The target is Prophage MuMc02, peptidase, family S24, from Methylococcus capsulatus.

Target sequence: MKREYQPPPEVLALIRQKLQGEPQAAHAYPTKPGGLNGDKHLQRQPAVYSPDDYVALPLYDVRAAAGGGVVPDTENVVDFLHFKKAWLRTELRSSPDDLYLIYVDGESMEPTLCKGDVILVNHRDKFQGRDGGIYVLRLDGALLVKRLQRKMGGIIKVTSDNPVYEPFEVGAQDLDRADFSIIGRVVWAGRRM

Starting binder: SKKEKKKKVAKRLSKKALKGKNSVGFLFSLLLYIVQNLDINDPEVKELASKVLDEIEKRIKSQ

All structures and binding effects described here were predicted by computation, not measured.

## Mutant 1: positions 28, 29 and 32

The swaps F28→Y, S29→G and L32→I, in the binder's second helix, were predicted to be strongly beneficial. Y28 kept the phenylalanine's contacts with target Y5, P7, P8, V11 and L12 and also reached H82. G29 only grazed the target, while I32 traded target P51 for A56 and stayed against H82. Removing the serine side chain may have let the helix settle against the target's strands, though no swap was tested alone. This mutant became the working design.

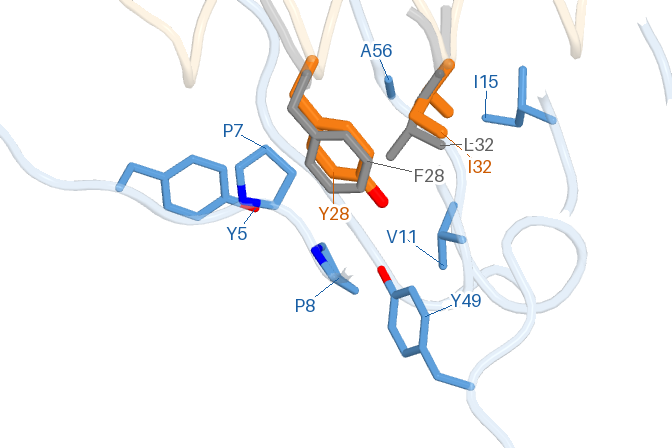
F28→Y and L32→I near target Y5, P7, V11 and A56, with old side chains gray, new ones orange and target residues blue. Throughout, dashed lines are the polar contacts of just the one model drawn; some don't hold up in repeat predictions, and the text doesn't count them.

## Mutant 2: positions 9 and 46

With V9→A and K46→R, computed binding went up. A9, in the first helix, still rested on target T74. R46, in the third, kept the lysine's contact with target L19 and added hydrogen bonds to the backbone of K18 and L19. Arginine's several donors suit exposed carbonyls near a helix end, a plausible source of the gain. Both swaps were carried forward.

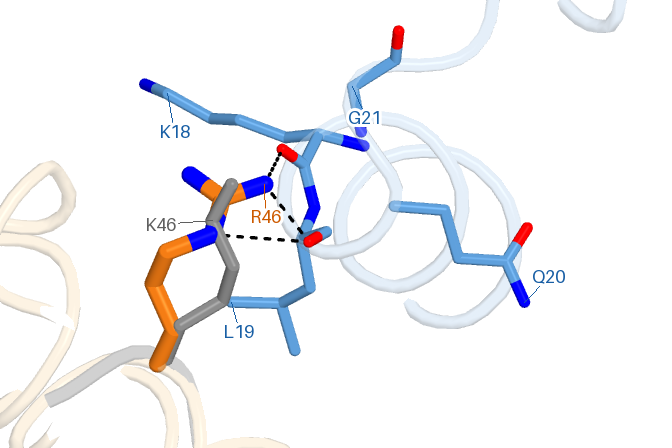
K46→R beside target K18, L19, Q20 and G21.

## Mutant 3: positions 36, 46 and 60

Q36→E, R46→E and I60→L gave a much poorer predicted binder. Q36 had hydrogen-bonded to the target backbone at P51 and Y54, whereas E36 found no lasting partner. E46 touched target L19 without the arginine's hydrogen bonds, and L60 simply took over the contact with P7. Glutamate cannot donate to a backbone carbonyl, which probably mattered at both 36 and 46.

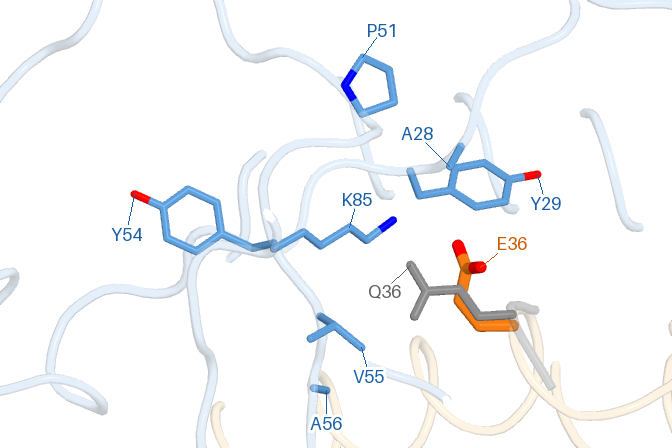
Q36→E near target P51, Y54, V55 and A56.

## Mutant 4: positions 26, 49 and 53

F26→I, A49→W and L53→F were predicted to be highly deleterious, and the binder could no longer be placed reliably. F26 had covered target V78, D79 and F80, while A49 and L53 had fitted against the target helix bearing L12, I15, R16 and L19. Two large rings may have crowded that helix, but without a dependable structure this remained a guess.

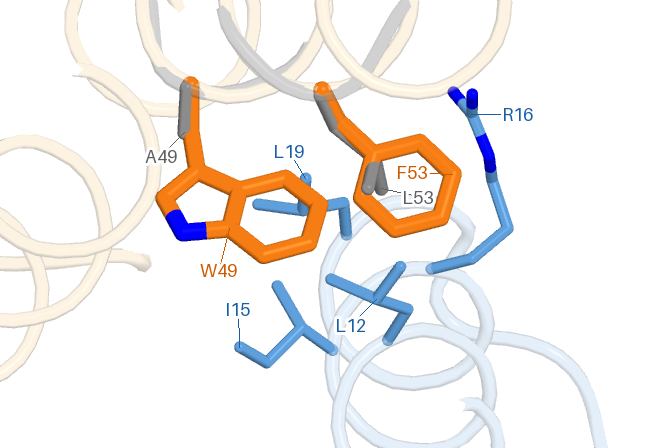
L53→F and A49→W laid onto the earlier pose, beside target L12, I15, R16 and L19.

## Mutant 5: positions 10, 13 and 35

The mutant carrying A10→L, L13→F and V35→M was more likely to bind, by the model. L10 packed against target T74, which alanine had only brushed, and F13 kept T74 and V77 while giving up E75. M35 stretched across target I15, K18 and L19, where valine had scarcely reached I15. Longer nonpolar side chains apparently filled spare room, and this became the working design.

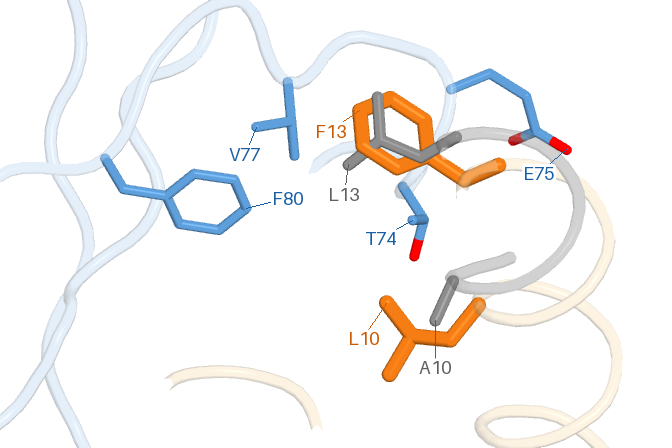
L13→F and A10→L near target T74, E75, V77 and F80.

## Mutant 6: positions 36, 40 and 46

Computed binding went down sharply with Q36→I, I40→W and R46→Y. I36 could not reproduce the glutamine's hydrogen bonds, in the working design made to the backbone of target Y54 and A56. Y46 lay against target L19 and P23 but lacked the arginine's bond to L19. New contacts, including binder loop residue W40 on target K18, evidently did not compensate.

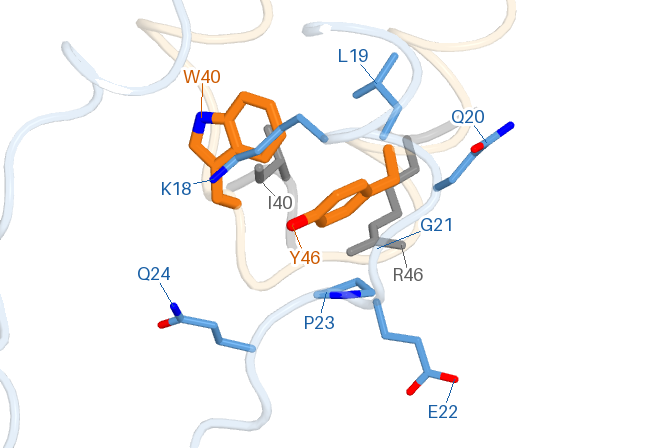
R46→Y and I40→W near target K18, L19 and P23.

## Mutant 7: positions 28 and 36

Y28→W with Q36→M was predicted to be very harmful. The larger ring at 28 exchanged target H82 for I15, and binder L31 lost its own contact with I15. M36 made only glancing contact with target V55 and K85. Methionine approximates glutamine's length without its amide, suggesting that position 36 needed hydrogen bonding as well as reach.

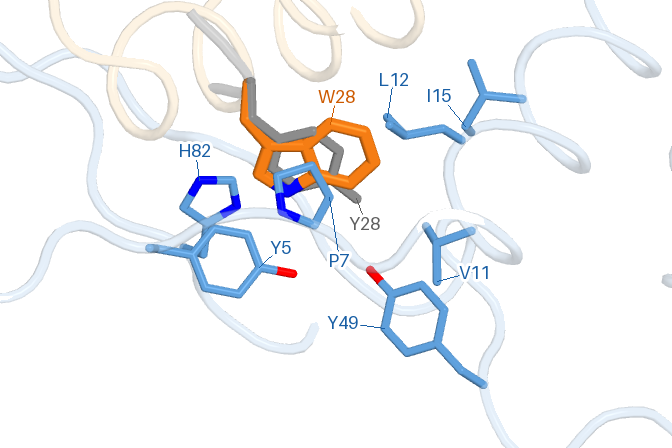
Y28→W among target Y5, P7, V11, L12, I15 and H82.

## Mutant 8: positions 25, 53 and 56

G25→W, L53→E and I56→K left the binder far less likely to bind, by the model. L53 had packed against target L12, I15 and R16, and I56 against L12. None of the new side chains held a contact, and the salt bridge from binder D54 to target R16 disappeared. Charges probably suited this largely nonpolar helix face badly, even with R16 nearby.

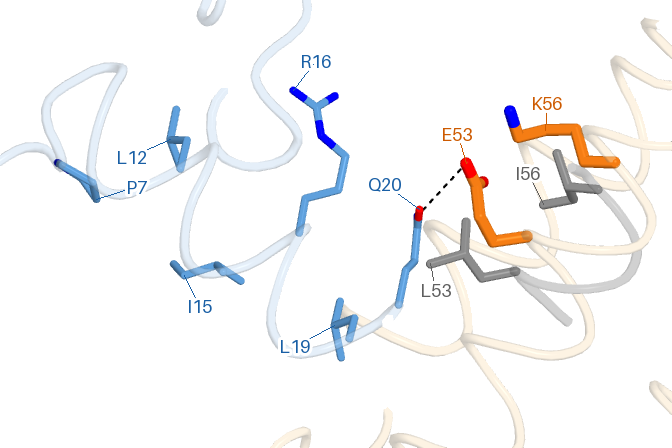
L53→E and I56→K near target L12, I15 and R16.

## Mutant 9: positions 23, 40 and 53

S23→K, I40→N and L53→E were together predicted to be strongly deleterious. Binder loop positions 23 and 40 had little or no target contact before or after. E53 again failed to engage, and binder D54 and I56 lost target R16 and L12. The repeated pattern pointed to the glutamate as the likeliest cause.

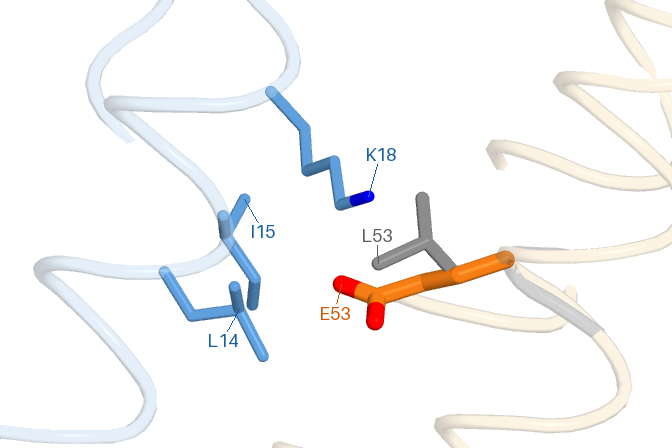
L53→E, with the old binder laid onto the new pose, near target L14, I15 and K18.

## Mutant 10: positions 17 and 22

The pair A17→S and N22→K was predicted to be neutral. Neither position, one in the first helix and one in the following loop, made lasting contact with the target in either form, which presumably explained the tolerance. The working design stayed as it was.

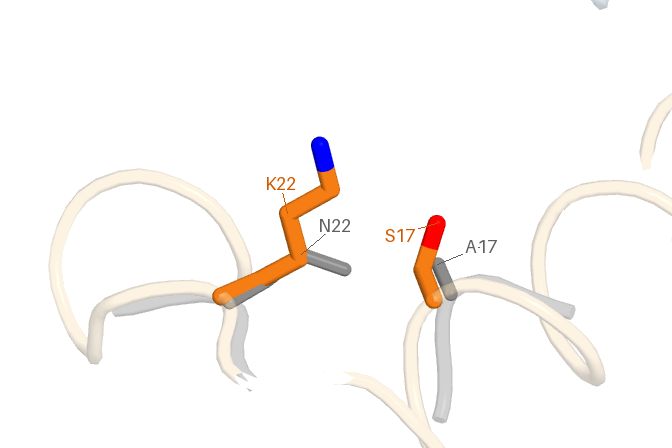
A17→S and N22→K, with no target residue close enough to be drawn.

## Mutant 11: positions 30, 36 and 41

For L30→F, Q36→E and N41→D, computed binding went down. F30 rested on target F80 as leucine had, and binder position 41 remained out of contact. E36 formed a salt bridge with target K85, but sat near the like charge of D52 and lost the backbone hydrogen bonds. An ion pair seemed an inadequate replacement for them.

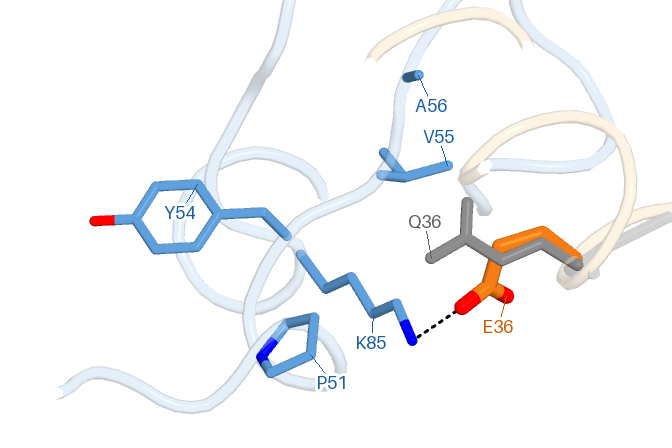
Q36→E near target Y54, V55, A56 and K85.

## Mutant 12: positions 29 and 60

The swaps G29→V and I60→Q produced a far poorer predicted binder, with no trustworthy placement on the target. G29 had sat just against target A56, F80 and H82, and I60 against Q6. A branched side chain may not have fitted where glycine did, although the glutamine could also have contributed.

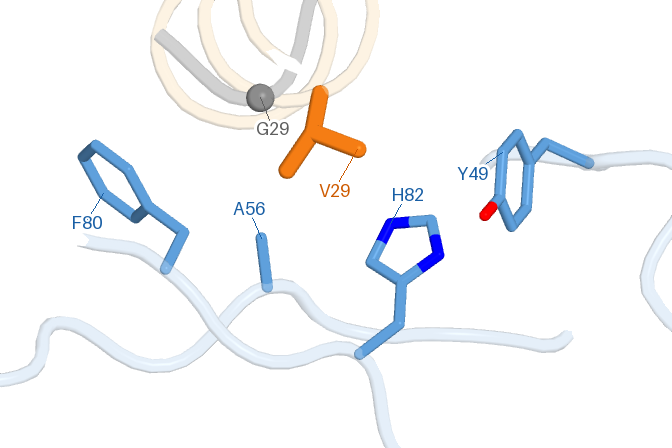
G29→V near target Y49, A56, F80 and H82.

## Mutant 13: positions 13, 29 and 54

F13→L, G29→S and D54→L were predicted to be very harmful. L13 kept target V77 but lost T74, and L54 gave up the salt bridge to target R16. S29 packed against target F80 and H82 and even hydrogen-bonded to H82. That bond did not rescue the mutant, whose decline could have come from the lost contacts, crowding at 29, or both.

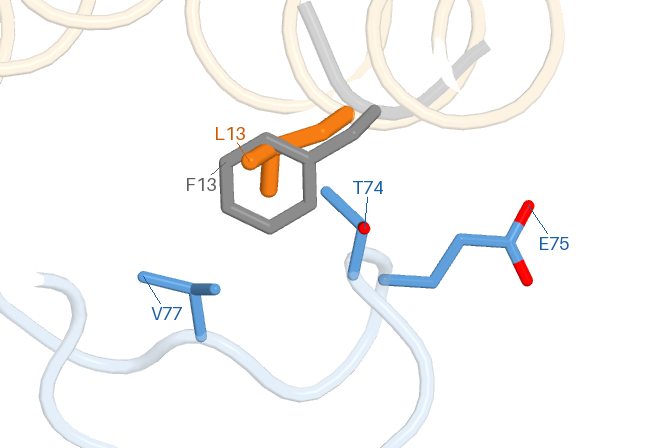
F13→L beside target T74, E75 and V77.

## Mutant 14: positions 24, 29 and 54

With V24→L, G29→W and D54→N, computed binding fell steeply. The binder shifted, W29 found no stable contact, and binder F13 left target T74 and V77. Position 24 moved from target Q6 to P7, while N54 kept a hydrogen bond to R16 without the charge pairing. Tryptophan was probably too large for the glycine's space.

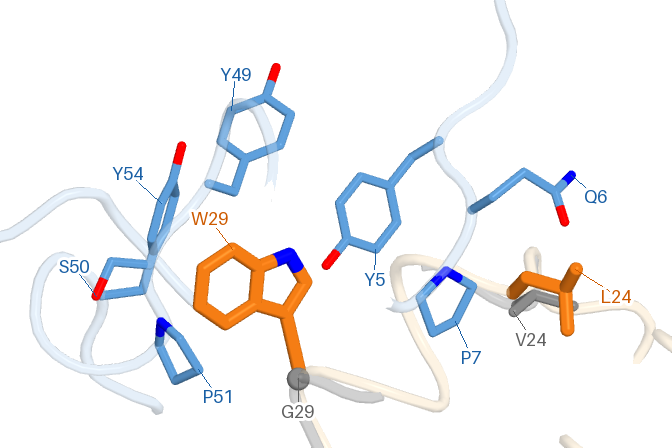
V24→L and G29→W, with the old binder laid onto the new pose, near target Q6, P7, Y49 and P51.

## Mutant 15: positions 28, 40 and 53

Y28→F, I40→V and L53→I made a poorer predicted binder. F28 touched the same target residues as tyrosine, so the contacts revealed no role for the hydroxyl, and V40 stayed clear of the target. I53 kept target I15 and R16 but lost L12, perhaps because it branches closer to the backbone than leucine.

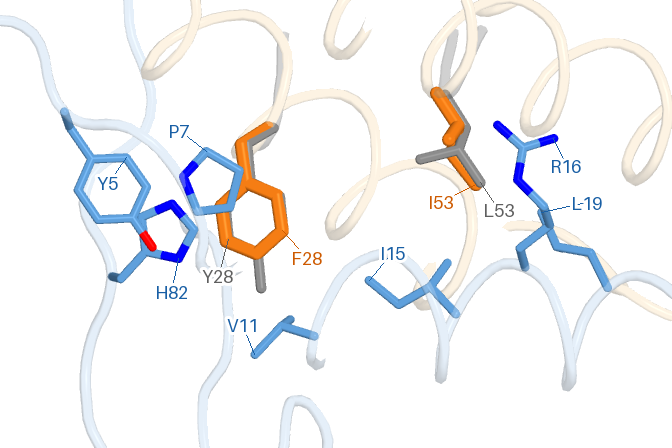
Y28→F and L53→I near target Y5, P7, V11, I15 and R16.

## Mutant 16: positions 9, 13 and 23

The combination of A9→F, F13→W and S23→G was less likely to bind, by the model. W13 added target E75 and F80 to the phenylalanine's T74 and V77, while binder positions 9 and 23 still only skimmed the target. The contacts did not explain the decline.

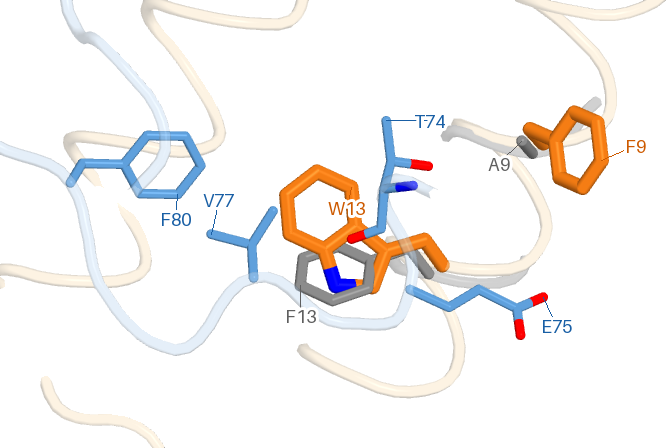
F13→W and A9→F near target T74, E75, V77 and F80.

## Mutant 17: positions 26 and 31

F26→N and L31→F were predicted to be severely deleterious. N26 hydrogen-bonded to target D79 but abandoned V78 and F80. F31 added target L19 to its contact with I15, while binder Y28 lost L12 and M35 lost I15. A small amide likely could not replace a ring on the strand, and the bulkier F31 may have disturbed its neighbours.

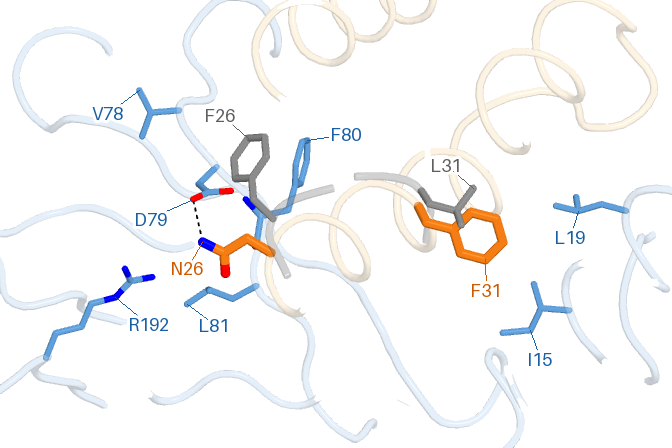
F26→N and L31→F near target I15, L19, V78, D79 and F80.

## Mutant 18: positions 30 and 53

Computed binding went down with L30→F and L53→V. F30 again kept target F80, but V53 reached only R16, losing L12 and I15, and binder Y28 also lost L12. Valine was probably too short, though an effect of F30 could not be excluded.

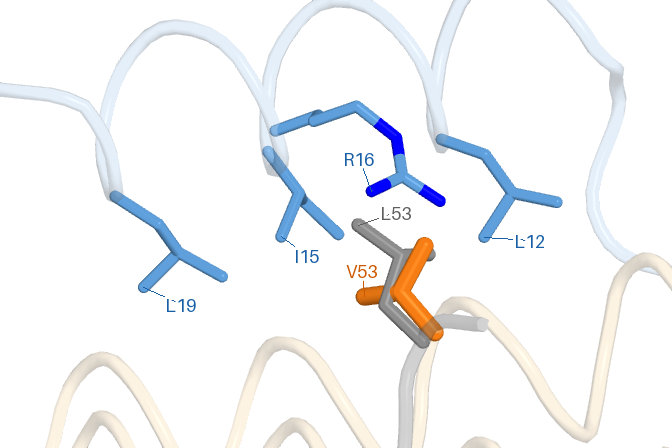
L53→V beside target L12, I15, R16 and L19.

## The final design and the target's preferences

The best design was mutant 5, a far better predicted binder than the start, with a confidently modelled interface. It carried V9→A, A10→L, L13→F, F28→Y, S29→G, L32→I, V35→M and K46→R.

Final binder: SKKEKKKKALKRFSKKALKGKNSVGFLYGLLIYIMQNLDINDPEVRELASKVLDEIEKRIKSQ

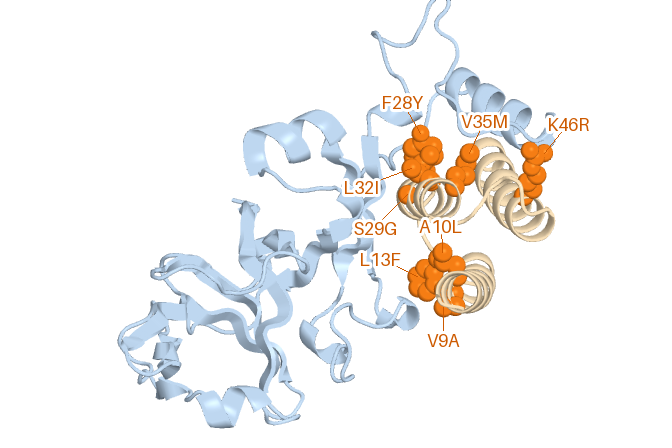
The whole final complex, with the target pale blue, the binder pale orange and side chains that differ from the start shown as orange spheres.

The predictions favored closely fitted nonpolar side chains on two target surfaces. Binder L31, M35, A49, L53 and I56 covered the target helix from L12 to L19, with leucine the preferred residue at 53. Binder F26, L30, I32 and Y33 covered the target strands around A56 and F80. Between these surfaces, the favored arrangement was tyrosine at binder position 28 with glycine at 29, while binder L10 and F13 added packing around target T74 and V77.

The favored polar residues were binder Q36 and R46, hydrogen-bonding to the target backbone, and D54, which joined E57 in pairing with target R16.

Since swaps always came in groups, individual preferences remained inferences. The predictions argued against bulk at binder position 29, charge or a different shape at 53, loss of the ring at 26, and loss of the hydrogen bonds or salt bridge at 36, 46 and 54.